# Side-chain swaps in a minibinder against an HPF/RaiA family protein

The target was the HPF/RaiA family ribosome-associated protein from Verrucomicrobiales bacterium.

Target sequence: MKLTLTHRNHAPSKSIVELIQKELEALKADLQIDEARVHMERSLTDSPPFTASFHLVTPGPDVIVNATDHTLRAAVLKAFQQIMNKISHRHSKRLHRREVAPAIELSRRRPAGGHRSRP

Starting binder sequence: QKKKQFIVEFGDGSKIEITPSADKESNEMTLEIEFPDNFDKLSSKDKKKFKKVLKKALNAWEQMFKEAQQ

All structures and binding outcomes described here were computed rather than measured.

## 1. E28K/I33V

E28K/I33V was a far poorer predicted binder than the starting design, which remained the baseline. On the binder's third strand, Glu28 had formed a salt bridge with target Arg8, whereas Lys28 brought a like charge and touched only target Thr6. The shorter Val33 kept its backbone hydrogen bond to target Leu3 but lost the side-chain packing. Either swap could have been responsible.

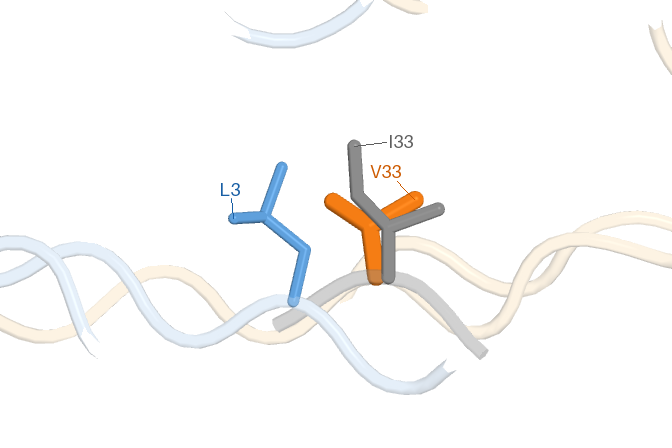
I33V beside target Leu3, with the old side chain in gray, the new one in orange and the target in blue. Dashes in these pictures mark polar contacts in a single prediction; the text counts only contacts that most of the models share.

## 2. E28L/F65E

E28L/F65E was level with the baseline by the score and was not kept. Binder Leu28 lay against target Thr6 without the Arg8 salt bridge. On the binder's helix, Glu65 met target His7 instead of the His10–Pro12 loop that Phe65 had covered. Unless the swaps offset each other, neither original interaction was essential.

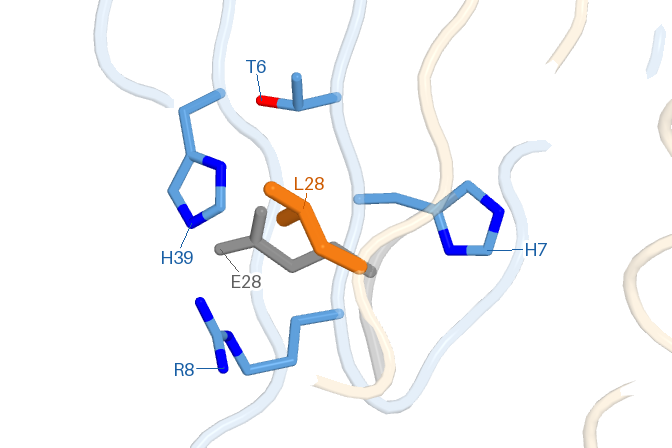
E28L with target Thr6, His7, Arg8 and His39.

## 3. T30Y/F39H

T30Y/F39H greatly underperformed the baseline in silico. On the binder's strand, Tyr30 rested against target Thr6, which Thr30 had only grazed. In a binder loop, His39 exchanged the contact of Phe39 with target Glu25 for packing and a hydrogen bond at target Lys28. These contacts did not explain the decline.

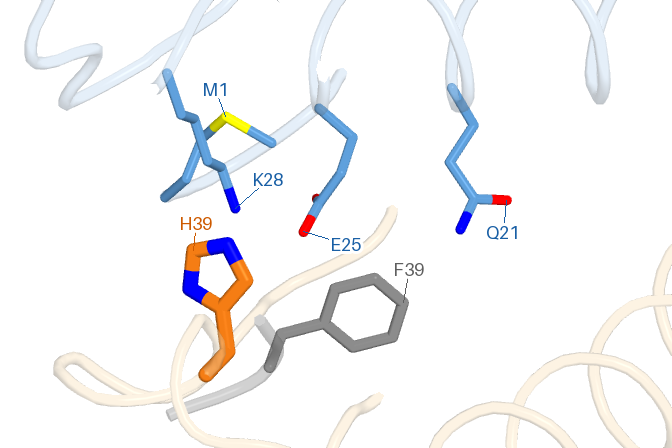
F39H with target Met1, Gln21, Glu25 and Lys28.

## 4. E34Q/N59V

E34Q/N59V left predicted binding about the same, and the baseline stood. Binder Glu34 had lain against target Lys2, and binder Asn59 had hydrogen-bonded to target Lys14. Their replacements scarcely reached these lysines, suggesting that neither polar contact contributed much.

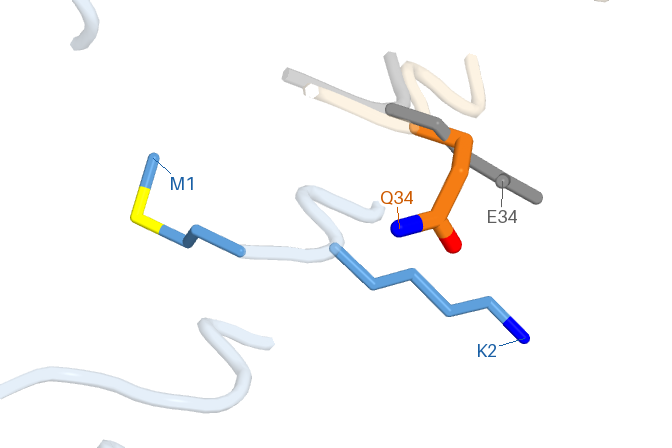
E34Q beside target Met1 and Lys2.

## 5. F35Y/F65Y

F35Y/F65Y was predicted to bind more tightly and became the baseline. On the binder's third strand, Tyr35 kept the backbone hydrogen bond and packing with target Met1, gave up target Leu3 and gained a hydrogen bond to target Gln21. Binder Tyr65 covered the same target loop as Phe65. Tyrosine adds a hydroxyl while preserving the ring, so the Gln21 bond was a plausible cause, although the swaps were not separated.

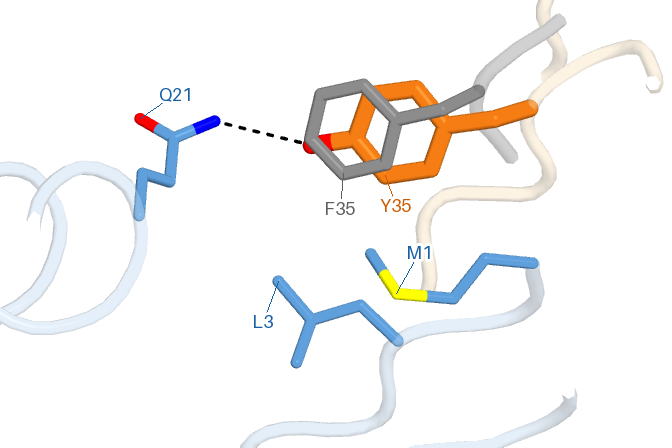
F35Y with target Met1, Leu3 and Gln21.

## 6. F50L/Y65M

F50L/Y65M was far inferior to the new baseline by the score. On the binder's helix, Leu50 lost the faint contact of Phe50 with target Gln21, while Met65 exchanged target His10 for His7. Binder Leu31 also parted from target Val17, and a salt bridge between binder Asp40 and target Lys28 disappeared. Removing both rings may have altered how the helix supported the interface.

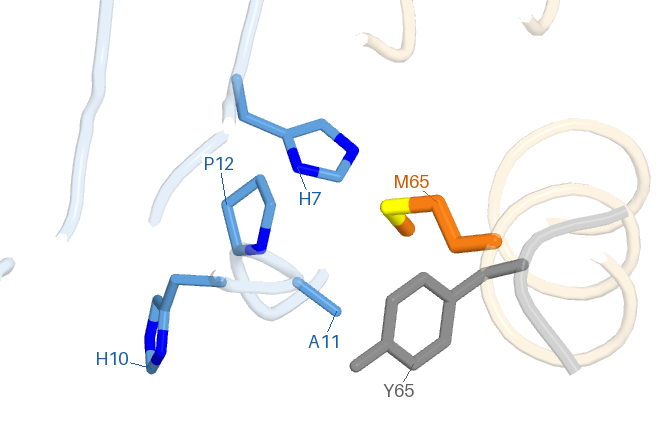
Y65M with target His7, His10, Ala11 and Pro12.

## 7. E28S/L58F

Predicted binding was much weaker for E28S/L58F than for the baseline. Binder Ser28 hardly reached target Thr6 and Arg8, against which Glu28 had rested. On the binder's helix, Leu58 had contacted target Lys14 and Val17, whereas Phe58 lay over Pro12, Ser13 and Lys14. Lost strand packing or a poorly fitting ring could have accounted for the result.

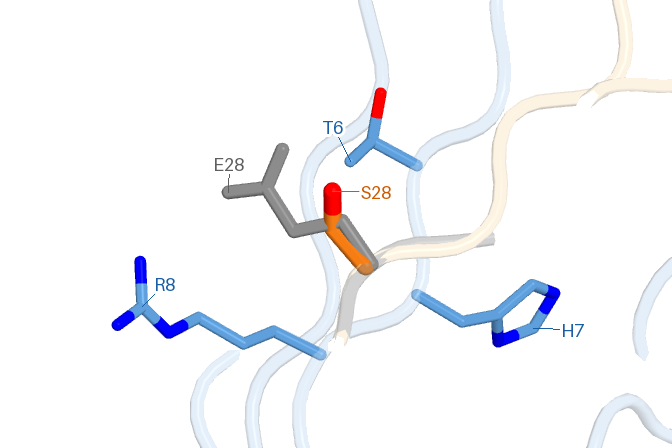
E28S beside target Thr6, His7 and Arg8.

## 8. M29T/S44A

M29T/S44A roughly matched the baseline in silico and was not adopted. Binder Thr29 preserved the backbone hydrogen bond to target His7, which requires no particular side chain. Binder position 44 had no persistent target contact as either serine or alanine.

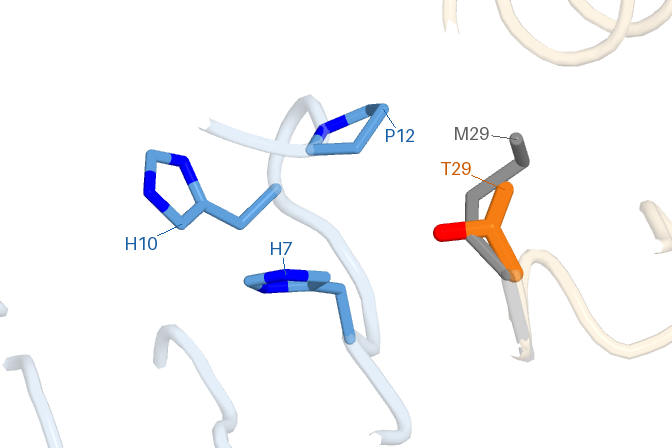
M29T with target His7, His10 and Pro12.

## 9. I33L/N59R

I33L/N59R was a much poorer predicted binder than the baseline. Binder Leu33 retained both backbone bonding and packing with target Leu3, while Arg59 lost the hydrogen bond to target Lys14. That loss had been tolerated in mutant 4, so the contacts explained little. Leucine's lower strand propensity, or the new positive charge near Lys14, may have mattered.

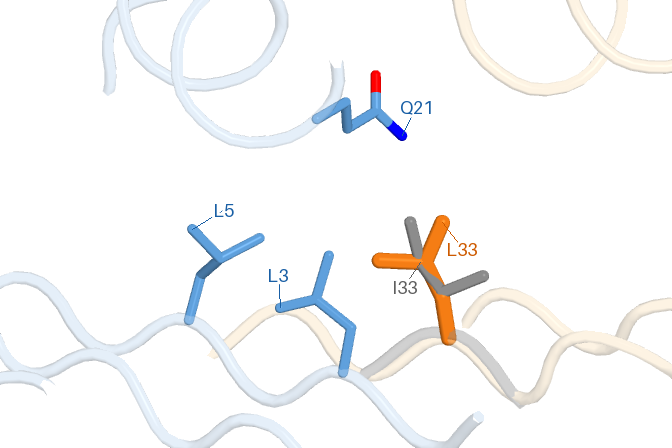
I33L with target Leu3, Leu5 and Gln21.

## 10. L31F/Y65F

L31F/Y65F underperformed the baseline in silico. Binder Leu31 had spanned Leu5 on the target's strand and Val17 on its helix, but Phe31 retained only the Leu5 interactions. Restoring binder Phe65 left the target loop covered as before, so the visible change lay at position 31.

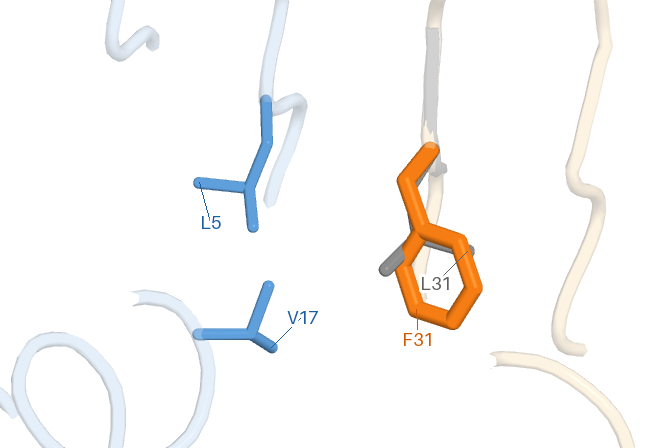
L31F beside target Leu5 and Val17.

## 11. K4E/L31F

K4E/L31F was predicted to bind more weakly than the baseline. Position 4, on the binder's first strand, made no lasting target contact in either form, and Phe31 again lost target Val17. A similar decline with a different partner swap suggested that the ring fitted this site less well than leucine.

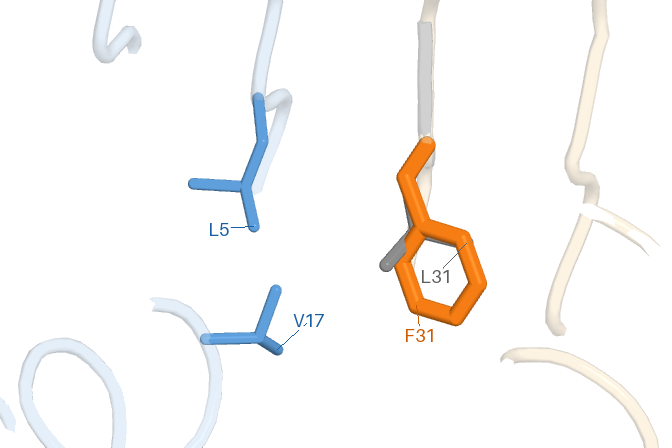
L31F with target Leu5 and Val17.

## 12. N27D/Y35W

By the score, N27D/Y35W was far inferior to the baseline. Binder Asp27 lost the hydrogen bond of Asn27 to target Asn9, perhaps because a carboxylate cannot donate one as an amide can. The bulkier binder Trp35 still held target Met1 but leaned on Gln21 without hydrogen-bonding to it. Both ends of the binder's strand had thus lost polar contacts.

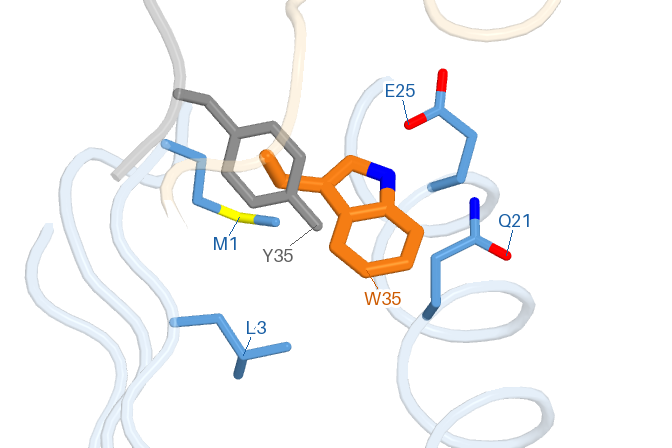
Y35W with target Met1, Leu3, Gln21 and Glu25.

## 13. I33E/L54R

I33E/L54R was predicted to bind far more weakly than the baseline. Binder Glu33 kept its backbone bond but no longer packed against target Leu3. On the binder's helix, Arg54 gained packing and a hydrogen bond with target Gln21, which Leu54 had only brushed. Placing a charge at a hydrophobic site may have outweighed any benefit.

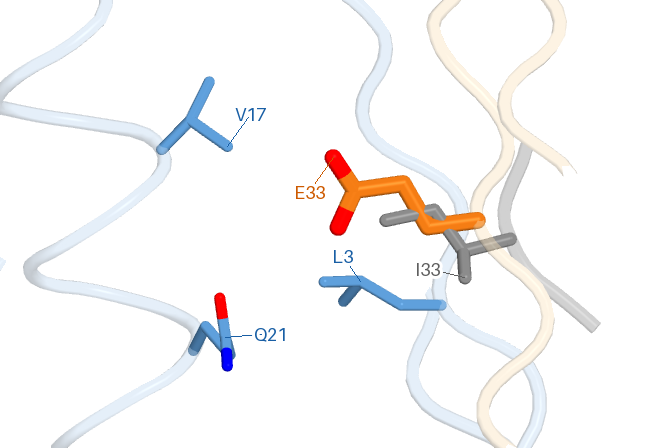
I33E with target Leu3, Val17 and Gln21.

## 14. I33L/L54E

In silico, I33L/L54E underperformed the baseline by a wide margin. Binder Glu54 hydrogen-bonded to target Gln21, but this time Leu33 lost its packing with target Leu3. The contacts of binder Leu31 and Asp40 with target Val17 and Lys28, respectively, also lapsed. Every replacement of Ile33 had accompanied a large decline, pointing to a need for its particular shape.

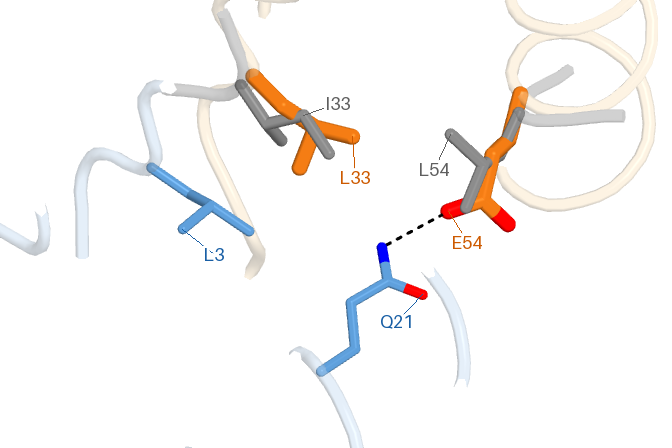
I33L/L54E beside target Leu3 and Gln21.

## 15. F39Y/L54Q

F39Y/L54Q outperformed the baseline in silico, and both swaps were carried forward. Binder Gln54 formed a hydrogen bond to target Gln21, now through a neutral amide and with Ile33 intact. Binder Tyr39, like Phe39 in the preceding baseline, only skimmed target Lys28. The new bond was the likelier explanation, though a contribution from Tyr39 could not be excluded.

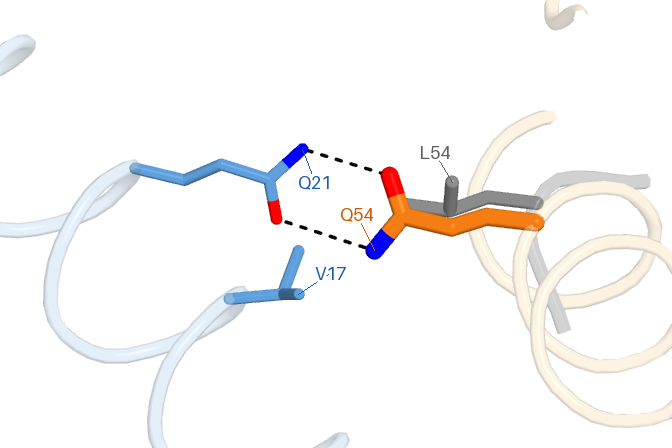
L54Q with target Val17 and Gln21.

## 16. I16T/L31M

I16T/L31M was a poorer predicted binder than the updated baseline. Binder Met31 kept the backbone bond to target Leu5 but lost side-chain packing with both Leu5 and Val17, again suggesting a preference for leucine. Position 16, on the binder's second strand, had no stable target contact, although threonine there might have affected the fold.

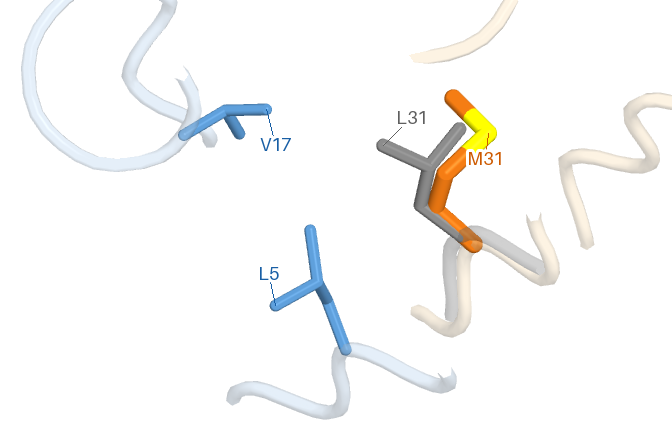
L31M beside target Leu5 and Val17.

## 17. M29V/D40N

M29V/D40N made no appreciable difference by the score, so the baseline was retained. Binder Val29 kept the interactions with target His7 and added contact with Pro12. Binder Asn40 removed both the salt bridge to target Lys28 and a like-charge approach to target Glu25, effects that may have cancelled.

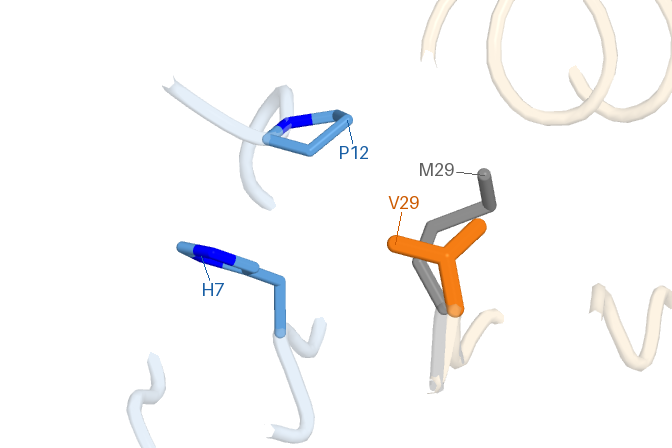
M29V with target His7 and Pro12.

## 18. N27T/K47Q

N27T/K47Q was inferior to the baseline by the score. Binder Asn27 had hydrogen-bonded to target Asn9 through both backbone and side chain, whereas Thr27 made only glancing contact. Helix position 47 of the binder engaged the target in neither form, so the lost Asn9 bonds were the more plausible cause.

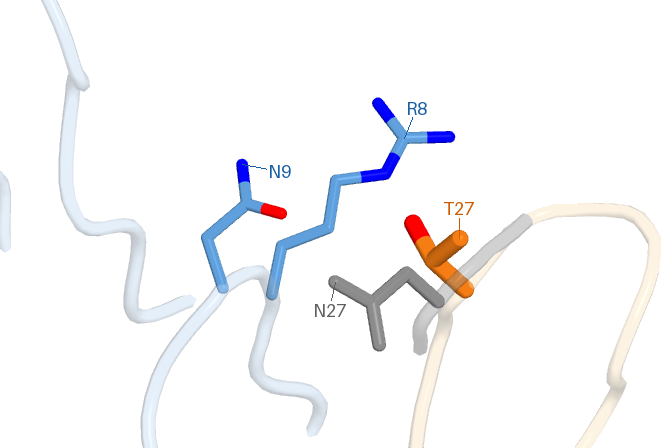
N27T beside target Arg8 and Asn9.

## 19. T30H/Y35S

T30H/Y35S was predicted to bind much more weakly than the baseline. Binder Ser35 kept its backbone bond but lost the packing against target Met1 and the hydrogen bond to target Gln21, and binder Asp40 lost its salt bridge. Gains elsewhere, including a hydrogen bond from binder His30 to target Thr6 and a salt bridge from binder Glu32 to target Lys2, did not compensate. Serine was probably too short to stand in for tyrosine, although bulk at position 30 had also accompanied the decline of mutant 3.

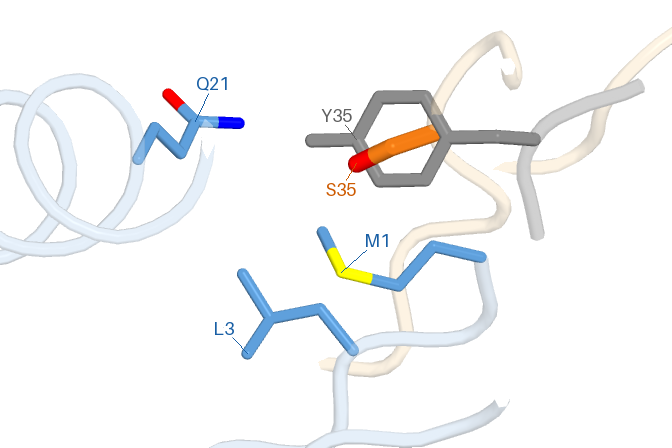
Y35S with target Met1, Leu3 and Gln21.

## The resulting design and the target's preferences

The best design was mutant 15, which carried F35Y/F39Y/L54Q/F65Y relative to the start. It was a far better predicted binder than the starting design, and its interface was modelled with confidence.

Final binder sequence: QKKKQFIVEFGDGSKIEITPSADKESNEMTLEIEYPDNYDKLSSKDKKKFKKVQKKALNAWEQMYKEAQQ

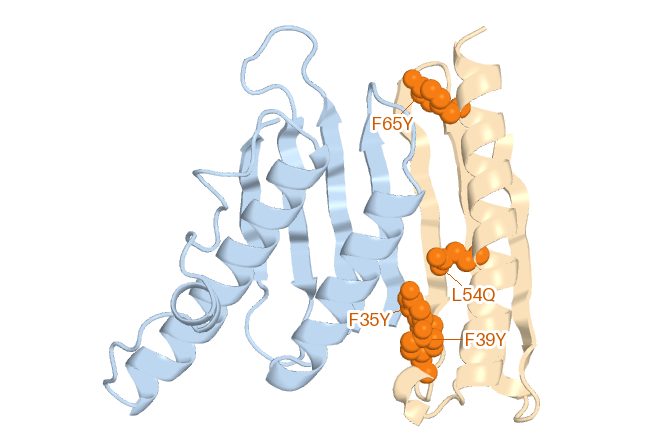
The whole final complex, with the target in pale blue, the binder in pale orange and side chains that differ from the start as orange spheres.

The predictions favored a binder strand whose residues 27, 29, 31, 33 and 35 paired through the backbone with target Asn9, His7, Leu5, Leu3 and Met1. Its preferred side chains were the amide of Asn27, the branched aliphatic Leu31 and Ile33, and the ring and hydroxyl of Tyr35. Both improvements added a neutral hydrogen-bonding partner for target Gln21, first binder Tyr35 and then Gln54. Along the binder's helix, Leu58 met target Lys14 and Val17, while the aromatic Trp61, which was never varied, and Tyr65 covered target His7 and the adjoining loop.

Because swaps came in pairs, these preferences remained inferences. Binder positions 29, 34 and 40 tolerated the substitutions tried, and positions 28, 59 and 65 gave mixed results. The predictions disfavored designs that replaced binder Asn27, Leu31 or Ile33, enlarged positions 30 or 58, or put serine or tryptophan at position 35. They favored adding hydrogen bonds to target Gln21 while preserving the aliphatic packing against target Leu3, Leu5 and Val17.